Residue Changes in a Minibinder Against a Helix-Turn-Helix Protein From Moorena

The target is a helix-turn-helix domain-containing protein from Moorena; such domains commonly bind DNA. The binder is an 82-residue minibinder, altered by mutations tried in turn on the best design so far. Structures and outcomes alike are computed: every effect on binding is a plausible estimate from a structure prediction model, and none has been measured.

Target sequence: MIDTTQAAYLLGICPQRVRQLLKEGRIQGAEKVGRFWRIPLYNGMPKIVPGSRGPQGSWRKQPSKSLTHIYLNEEVLQKNQQNHTTDPVITVKRGNRDINCHYVEISGPSRLVYRPESPKNSGATLWIEVEPNVEVVTKVFGQY

Starting design: EIKEEFEIDPKKGSAKKKIKDGNSSIELEILPNIKPRKEEGGPEYILESKDSIKIHIKDINYEILKKFLEFLDFLFEFLLNQ

Structure prediction before any mutation:
């Protein structure tokens, strides 16, 4: 669970807008504990439900389309170890595009997210969020 | 043979870790102004840098990933107890 400032960052909106959504009862599972709001995450994001005028909202469930996410496919890693194969284990995701690769290099403003204790969620243990202006170099290696 | 090195400079707020095993490697270099935090009420640890994070991953395997995650456990514990 997260606070309103963290929710604003994930949603890409100002904290005042998050507080307004909370007043409208539009953030699923949110609770007020003392003076502070606690907001649960669903697949790593706060879940905003429609108000009485659902389709007219400007709310989005996902980060900006220009953000790049880099993560490791642990299933492929496990299969590579079991089968002695070298399938690409790195996924680079931007919008609806996925690139699977063996090599990634970035240098620039970014955010490393680490979840050593994942409670029954299906989220990744480690991922990197890369600012839109940062070049991401990828390579796929041949059979070796 | 796995080769590891690391460097942490708490004054500058920078960190570097390199793990290499043959053609497989992972390297993380975080230039000044690391801003570590733990998500309240959640399991996420976050490390941000406004200047630069350099990440270089090549042919990672499970053993290298495991050692890198152990480094992240240490890094966050060290930085958050500053």
């Amino acid at each position: 669970m997260i606070d309103t400032t963290q929710a604003a960052y994930l949603l890409g909106i100002c904290p005042q807008r998050v507080r307004q959504l909370l007043k409208e009862g539009r953030i699923q599972g949110a609770e007020k504990v003392g003076r502070f709001w606690r907001i649960p995450l669903y697949n790593g994001m706060p879940k905003i439900v429609p108000g009485s005028r659902g389709p007219q909202g400007s709310w989005r469930k996902q980060p900006s389309k220009s953000l790049t996410h880099i993560y490791l496919n642990e299933e492929v890693l496990q299969k590579n170890q079991q089968n002695h194969t070298t399938d690409p284990v790195i996924t680079v995701k931007r919008g609806n595009r996925d690139i699977n690769c063996h090599y990634v290099e970035i240098s620039g403003p970014s955010r490393l997210v680490y979840r050593p204790e994942s409670p029954k969620n299906s989220g990744a243990t480690l991922w990197i969020e890369v600012e839109p202006n940062v070049e991401v170099v990828t390579k796929v290696f041949g059979q070796y | 043979e796995i080769k590891e090195e690391f460097e942490i400079d708490p004054k500058k707020g920078s960190a570097k870790k390199k793990i290499k095993d043959g053609n497989s490697s992972i390297e993380l270099e975080i230039l000044p102004n690391i801003k570590p935090r733990k998500e309240e009420g959640g399991p996420e640890y976050i490390l941000e840098s406004k200047d630069s994070i350099k990440i270089h991953i090549k042919d990672i395997n499970y053993e290298i990933l495991k050692k890198f995650l152990e480094f992240l456990d240490f890094l966050f514990e060290f930085l958050l107890n500053q």

The site combines target strands with a neighbouring helix. Target L72, L77, V89, I90, V104, I106, L112, Y114, L126 and I128 give it a largely nonpolar character, while E74, E105, R111 and R115 add charge. In the starting model, binder residues 45 to 49 and 53 to 59 run along target strands and form backbone hydrogen bonds with them. The first binder helix, which includes L65, F68, L69, L72 and F76, covers target L72, L112, Y114 and L126. Between these elements, I60 sits in a loop against target L72.

Variant 1 carries I60L, in the loop before the helix. It ranks higher than the starting design and becomes the best design so far. I60 touches target L72 alone, whereas L60 also reaches target L77 and V89. Leucine is just as nonpolar as isoleucine but branches differently, which probably lets it meet more of this greasy patch.

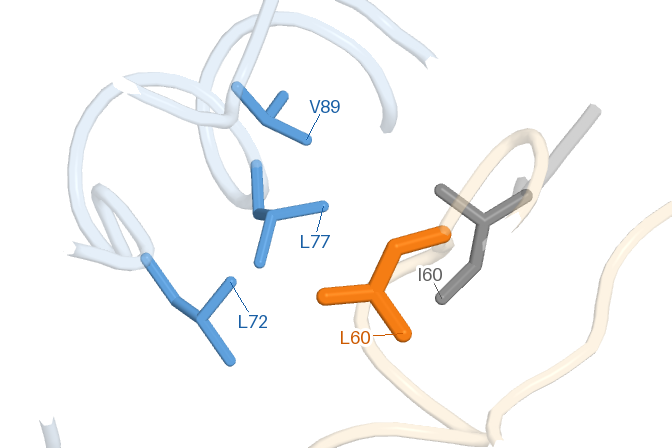
Close-up of I60L with target L72, L77 and V89; the old side chain is gray, the new one orange and the target's residues blue. The close-ups each come from a single predicted structure, whose polar contacts are dashed; the text counts only contacts that most of the models share.

Variant 2 combines Y45M, I57R and L60T. It ranks far lower, so L60 and its partners stay. I57 lies against target L72, I90 and V104 and pairs through its backbone with V104; R57 pairs with target H102 instead. T60 leaves the nonpolar patch for target N80 and Q81, M45 loses contact with target P116, and the whole binder shifts. A charged arginine among nonpolar residues is a likely contributor, though the three mutations are not separated.

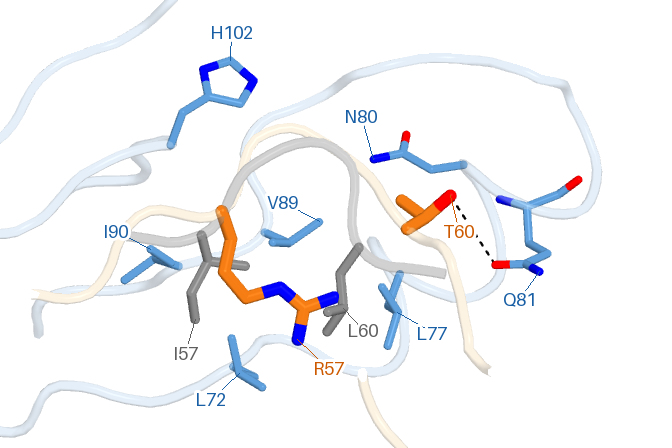
Close-up of I57R and L60T with target L72, L77, N80, Q81, V89, I90 and H102, the old binder laid onto the new pose.

Variant 3 brings together R37N, L60W and L72M. It is predicted to be a much weaker binder, and the best design so far is unchanged. N37 removes a positive charge that sat near target R111. W60 keeps target L72 but loses L77 and V89, and helix residue M72 loses target L126. The binder also moves, giving up a salt bridge between E48 and target R111. Tryptophan's bulk may be hard to fit at position 60, but the blame cannot be assigned.

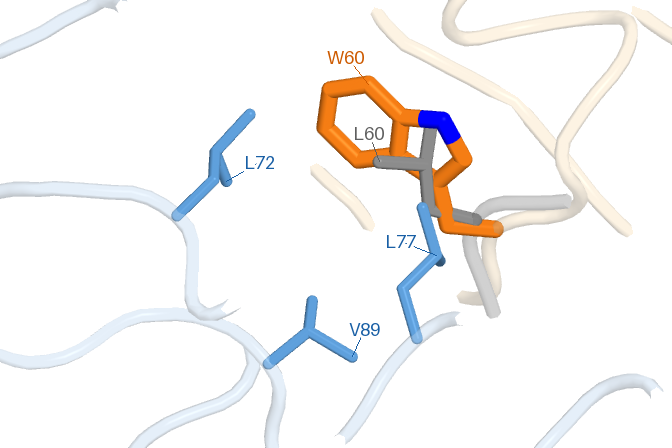
Close-up of L60W with target L72, L77 and V89, the old binder laid onto the new pose.

Variant 4 carries K54N, H56K and L65F. It comes out ahead in the prediction, and all three mutations are carried forward. On the strand, N54 adds a hydrogen bond to target S107, while K56 gives up the one H56 made to target Y103 but still lies against Y103 and E105. On the helix, F65 keeps target E74 and L77 and gains L72. The larger nonpolar ring plausibly helps there, although the gain belongs to the group.

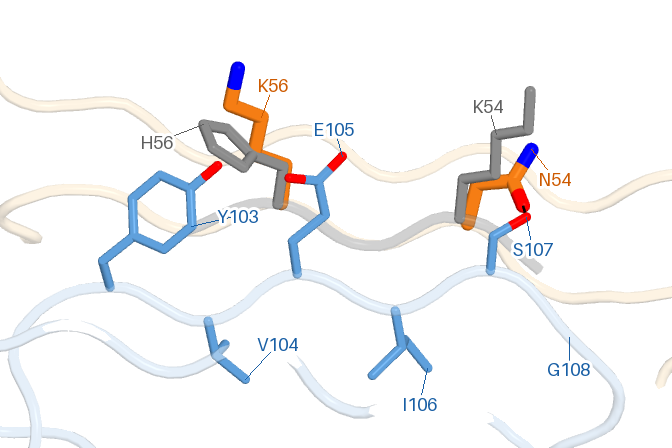
Close-up of H56K and K54N with target Y103, V104, E105, I106, S107 and G108.

Variant 5 tests I53Y, D59P and F65Y. It is expected to be a far weaker binder and is set aside. Y53 retains its backbone pairing with target G108 and swaps R111 for S110 and L112; Y65 holds the same neighbours as F65. P59, however, loses both the backbone hydrogen bond to target H102 and the hydrogen bond to Y144 that D59 made. Proline's limited capacity for backbone hydrogen bonding is a reasonable suspect, not an isolated cause.

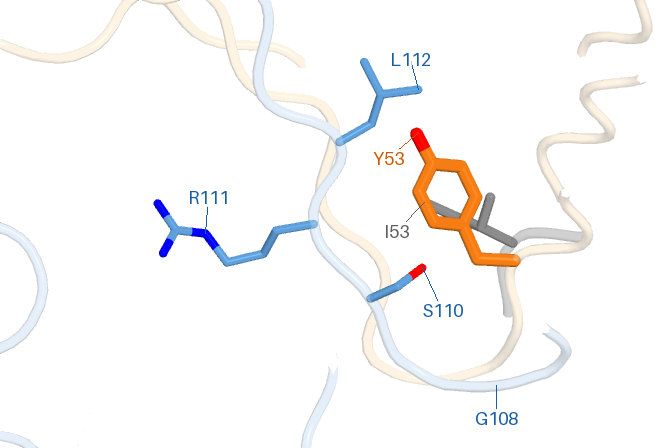
Close-up of I53Y with target G108, S110, R111 and L112, the old binder laid onto the new pose.

Variant 6 joins K56I, Y62H and F65Y. It ranks level with the best design so far, which is retained. I56 touches target Y103 and E105 just as K56 does, and Y65 again matches F65. On the helix, H62 trades the hydrogen bond of Y62 to target Q78 for hydrogen bonds to E74 and Q81. The similar contacts fit the flat result, though opposing effects could be hidden within the group.

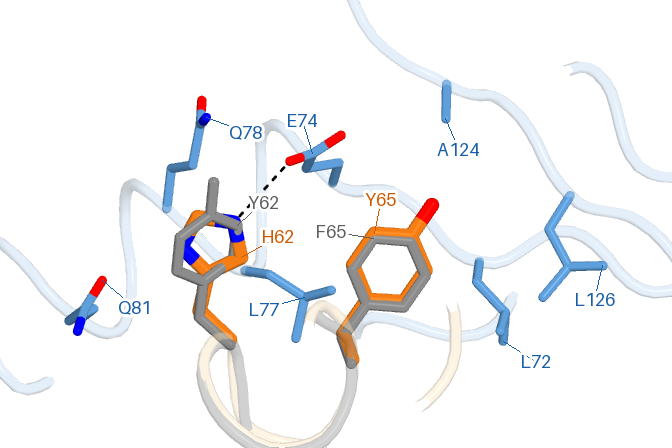
Close-up of Y62H and F65Y with target L72, E74, L77, Q78, Q81, A124 and L126.

Variant 7 makes I57N, F68K and L69V. It is predicted to destabilize the complex severely, and none of the three is kept. N57 leaves target L72, I90 and V104, bonding to the backbone of D87 and V89 while its own backbone pairs with H102. K68 exchanges target L126 for a salt bridge with E74, and V69 nearly loses Y114. The binder shifts as well. Replacing nonpolar side chains with polar ones probably costs more here than the new hydrogen bonds return.

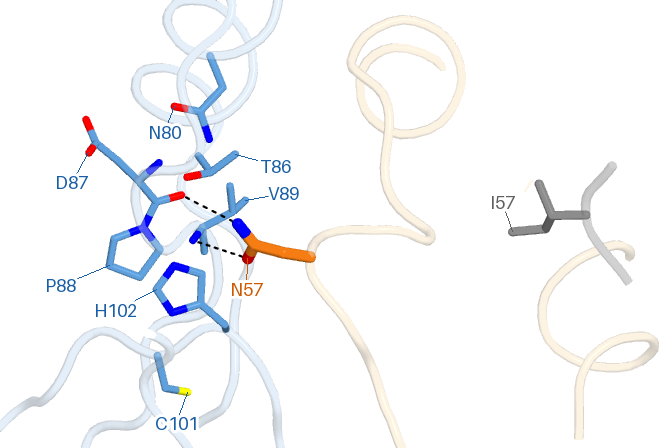
Close-up of I57N with target N80, T86, D87, P88, V89, C101 and H102, the old binder laid onto the new pose.

Variant 8 has one mutation, E40R, in a loop. Its predicted binding is essentially unchanged, and E40 remains. Neither side chain holds a steady contact with the target, so even a full reversal of charge has little to act on. The only listed difference is that I53 loses its contact with target R111.

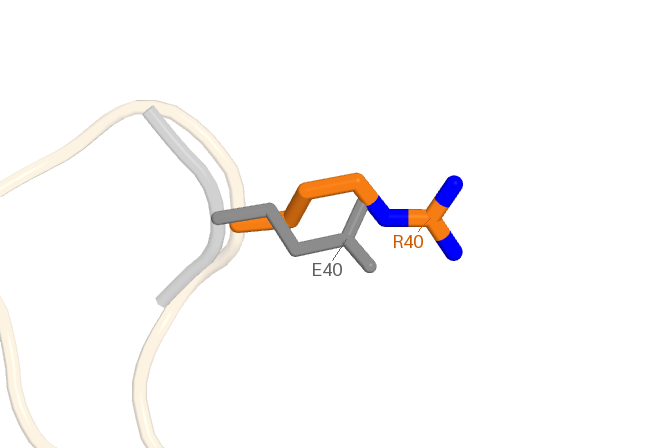
Close-up of E40R, with no target residue near enough to be drawn.

Variant 9 includes S52D, L60Q and F68L. It falls far behind in the prediction, leaving the best design so far in place. D52 has only marginal contact with target G108, and L68 still meets L126. Q60 actually touches more of the target than L60 did, adding L72 and V89 to L77. Its polar end may suit those nonpolar neighbours poorly, but the mutations were not tested apart.

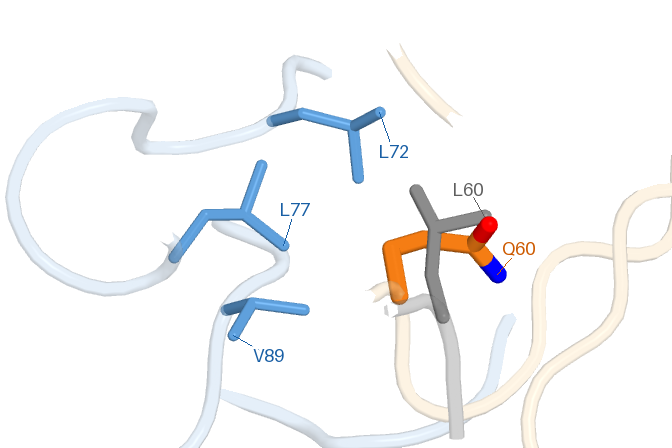
Close-up of L60Q with target L72, L77 and V89.

Variant 10 changes only L47I, in the strand beside target L112. It ranks about equal, and L47 is retained. The backbone hydrogen bond to target L112 is the same before and after, and F76 gains a contact with L112. Two nonpolar side chains of equal size appear interchangeable at this position.

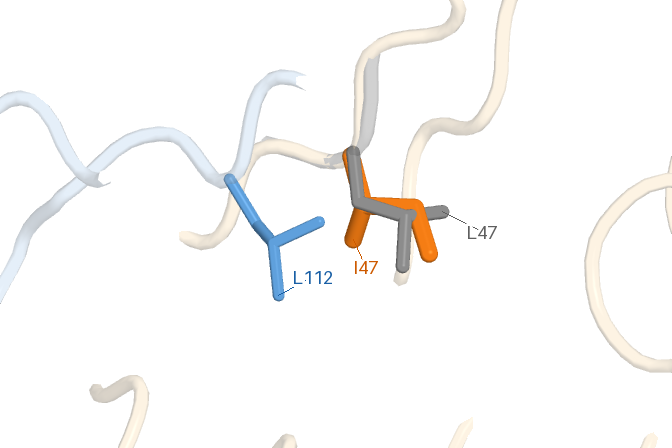
Close-up of L47I with target L112.

Variant 11 isolates Y62L, on the helix. It shows no clear predicted gain or loss, so Y62 stays. L62 touches the same target residues, E74, L77, Q78 and Q81, but lacks the hydrogen bond to Q78. That bond therefore seems to add little overall, perhaps because the nonpolar leucine is equally at ease beside L77.

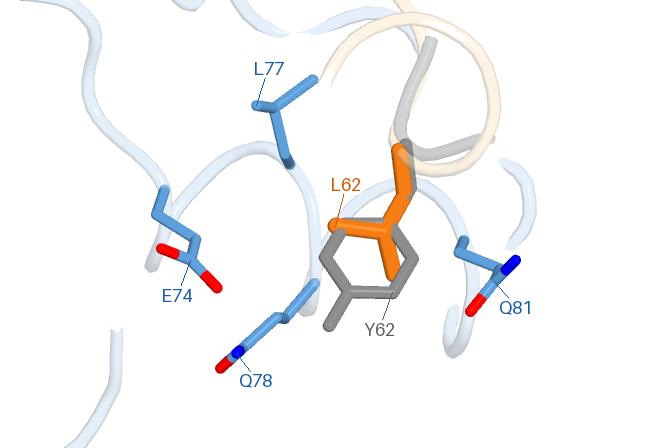
Close-up of Y62L with target E74, L77, Q78 and Q81, the old binder laid onto the new pose.

Variant 12 puts together L28E, I55R and L60V. It ranks lower and is not adopted. E28 loses the contact L28 made with target L112. R55 keeps its backbone pairing with target I106, still touches I106 and I128, and adds a hydrogen bond to S110, while V60 meets L72 instead of L77. The binder shifts and its strand pairing near target Y114 rearranges. Charge placed in nonpolar surroundings is a plausible cost, shared among inseparable mutations.

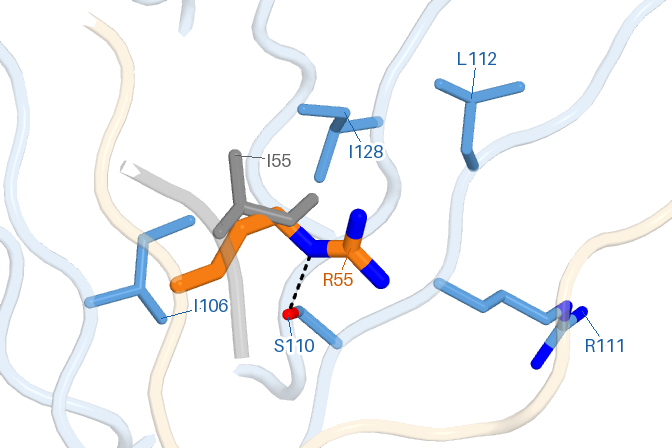
Close-up of I55R with target I106, S110, R111, L112 and I128.

Variant 13 carries G42Q, L60Y and D73M. It is expected to be a weaker binder, and the earlier residues are kept. Position 42 has no steady target contact either way. Y60 gains several neighbours, including target V89 and I90, and bonds to the backbone of target N73 and V89. M73 still touches target Y114 but loses D73's hydrogen bond to it, a loss that nonpolar methionine cannot make good and that may matter here.

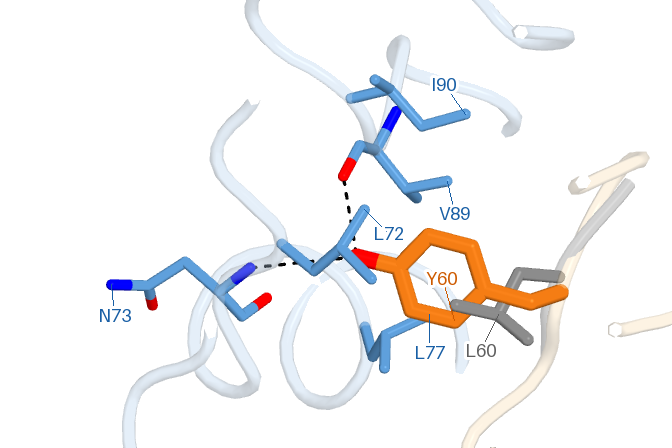
Close-up of L60Y with target L72, N73, L77, V89 and I90, the old binder laid onto the new pose.

Variant 14 combines E44M, I53L and Y62L. It ranks about the same, and the best design so far stands. M44 keeps target V113 and R115 and adds W127. L53 preserves the backbone pairing with target G108 and adds S110, while L62 loses E74 and the hydrogen bond to Q78. These modest exchanges suggest that nonpolar side chains are tolerated at all three positions.

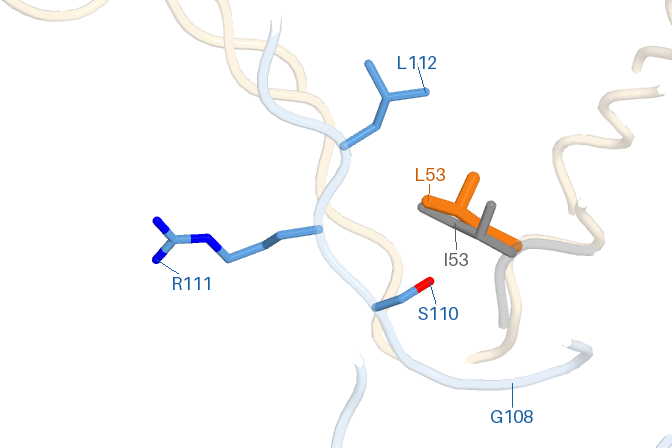
Close-up of I53L with target G108, S110, R111 and L112, the old binder laid onto the new pose.

Variant 15 brings in D51E, I55G and L60N. It is predicted to be far weaker and is dropped. The model does not place any of the three new residues reliably, so their contacts cannot be read. What is at stake is clearer: I55 covers target I106 and I128, and L60 covers L77. Glycine has no side chain to fill the space of I55, a probable part of the loss.

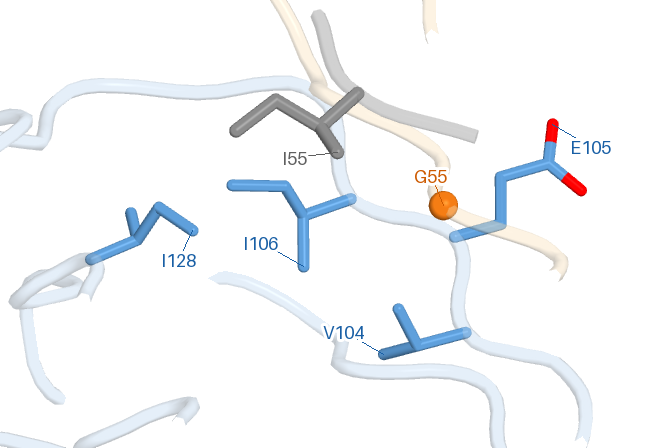
Close-up of I55G with target V104, E105, I106 and I128, the variant laid onto the earlier design's pose.

Variant 16 has P43K, E44M and Y62I. It is expected to be a stronger binder, and all three mutations are adopted. K43 touches the target only lightly, M44 still meets target V113 and R115, and I62 keeps L77 and Q81 without the hydrogen bond to Q78. Elsewhere, E40 forms a salt bridge with target R115 and F76 reaches L112. E44M was level in another combination, as was Y62L, so the contacts do not show which mutation matters most.

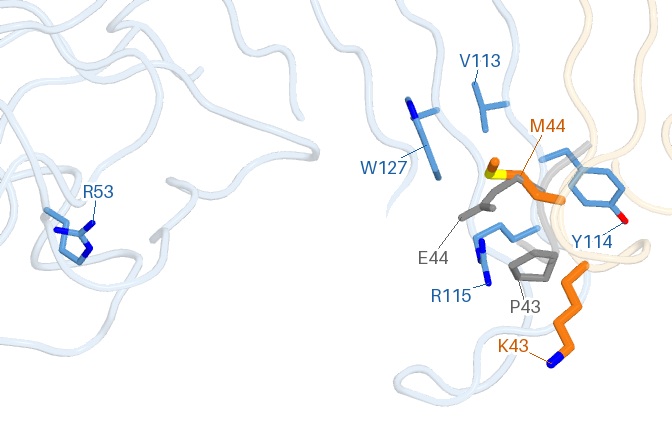
Close-up of E44M and P43K with target R53, V113, Y114, R115 and W127.

Variant 16 is the best design overall, with a large predicted gain over the start and a confidently modelled interface. It carries P43K, E44M, K54N, H56K, I60L, Y62I and L65F.

Final design: EIKEEFEIDPKKGSAKKKIKDGNSSIELEILPNIKPRKEEGGKMYILESKDSINIKIKDLNIEIFKKFLEFLDFLFEFLLNQ

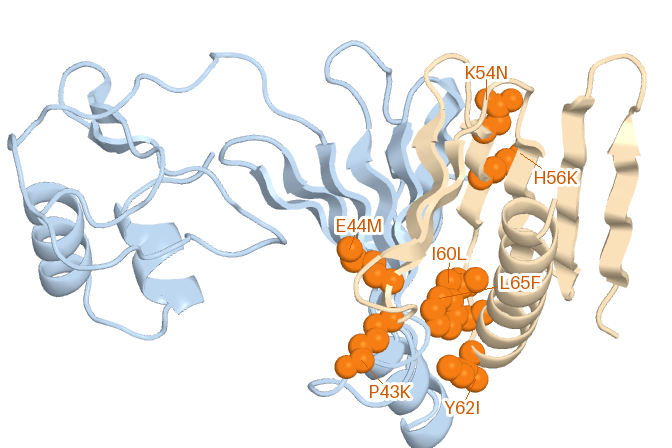
The whole final complex, target pale blue and binder pale orange, with the side chains that differ from the start as orange spheres.

What this target wants, according to the predictions, is a nonpolar binder face held in place by strand pairing. Binder positions 55 and 57 carry its centre, against target I106, I128, L72, I90 and V104. Isoleucine is favored at both; arginine, glycine or asparagine appears only in variants that fall behind, though always with other mutations.

Position 60 favors leucine, the one choice there supported by a mutation tested alone. Threonine, asparagine, glutamine, valine, tyrosine and tryptophan all occur in losing groups, so neither polarity nor extra contact looks like a safe substitute. On the helix, 65 accepts an aromatic side chain near target L72 and L77, and 68, 69 and 72 are best left as phenylalanine, leucine and leucine against L126 and Y114. Position 62 is tolerant, and isoleucine there belongs to the best design.

Polar groups are favored where they have a partner: N54 with target S107, D59 with Y144 and D73 with Y114. Positions 47 and 53 accept a swap between isoleucine and leucine, and 56 accepts lysine or isoleucine. The predictions advise against placing charge in the nonpolar centre, proline at 59, or a nonpolar replacement for D73, with the caution that none of these was tested alone.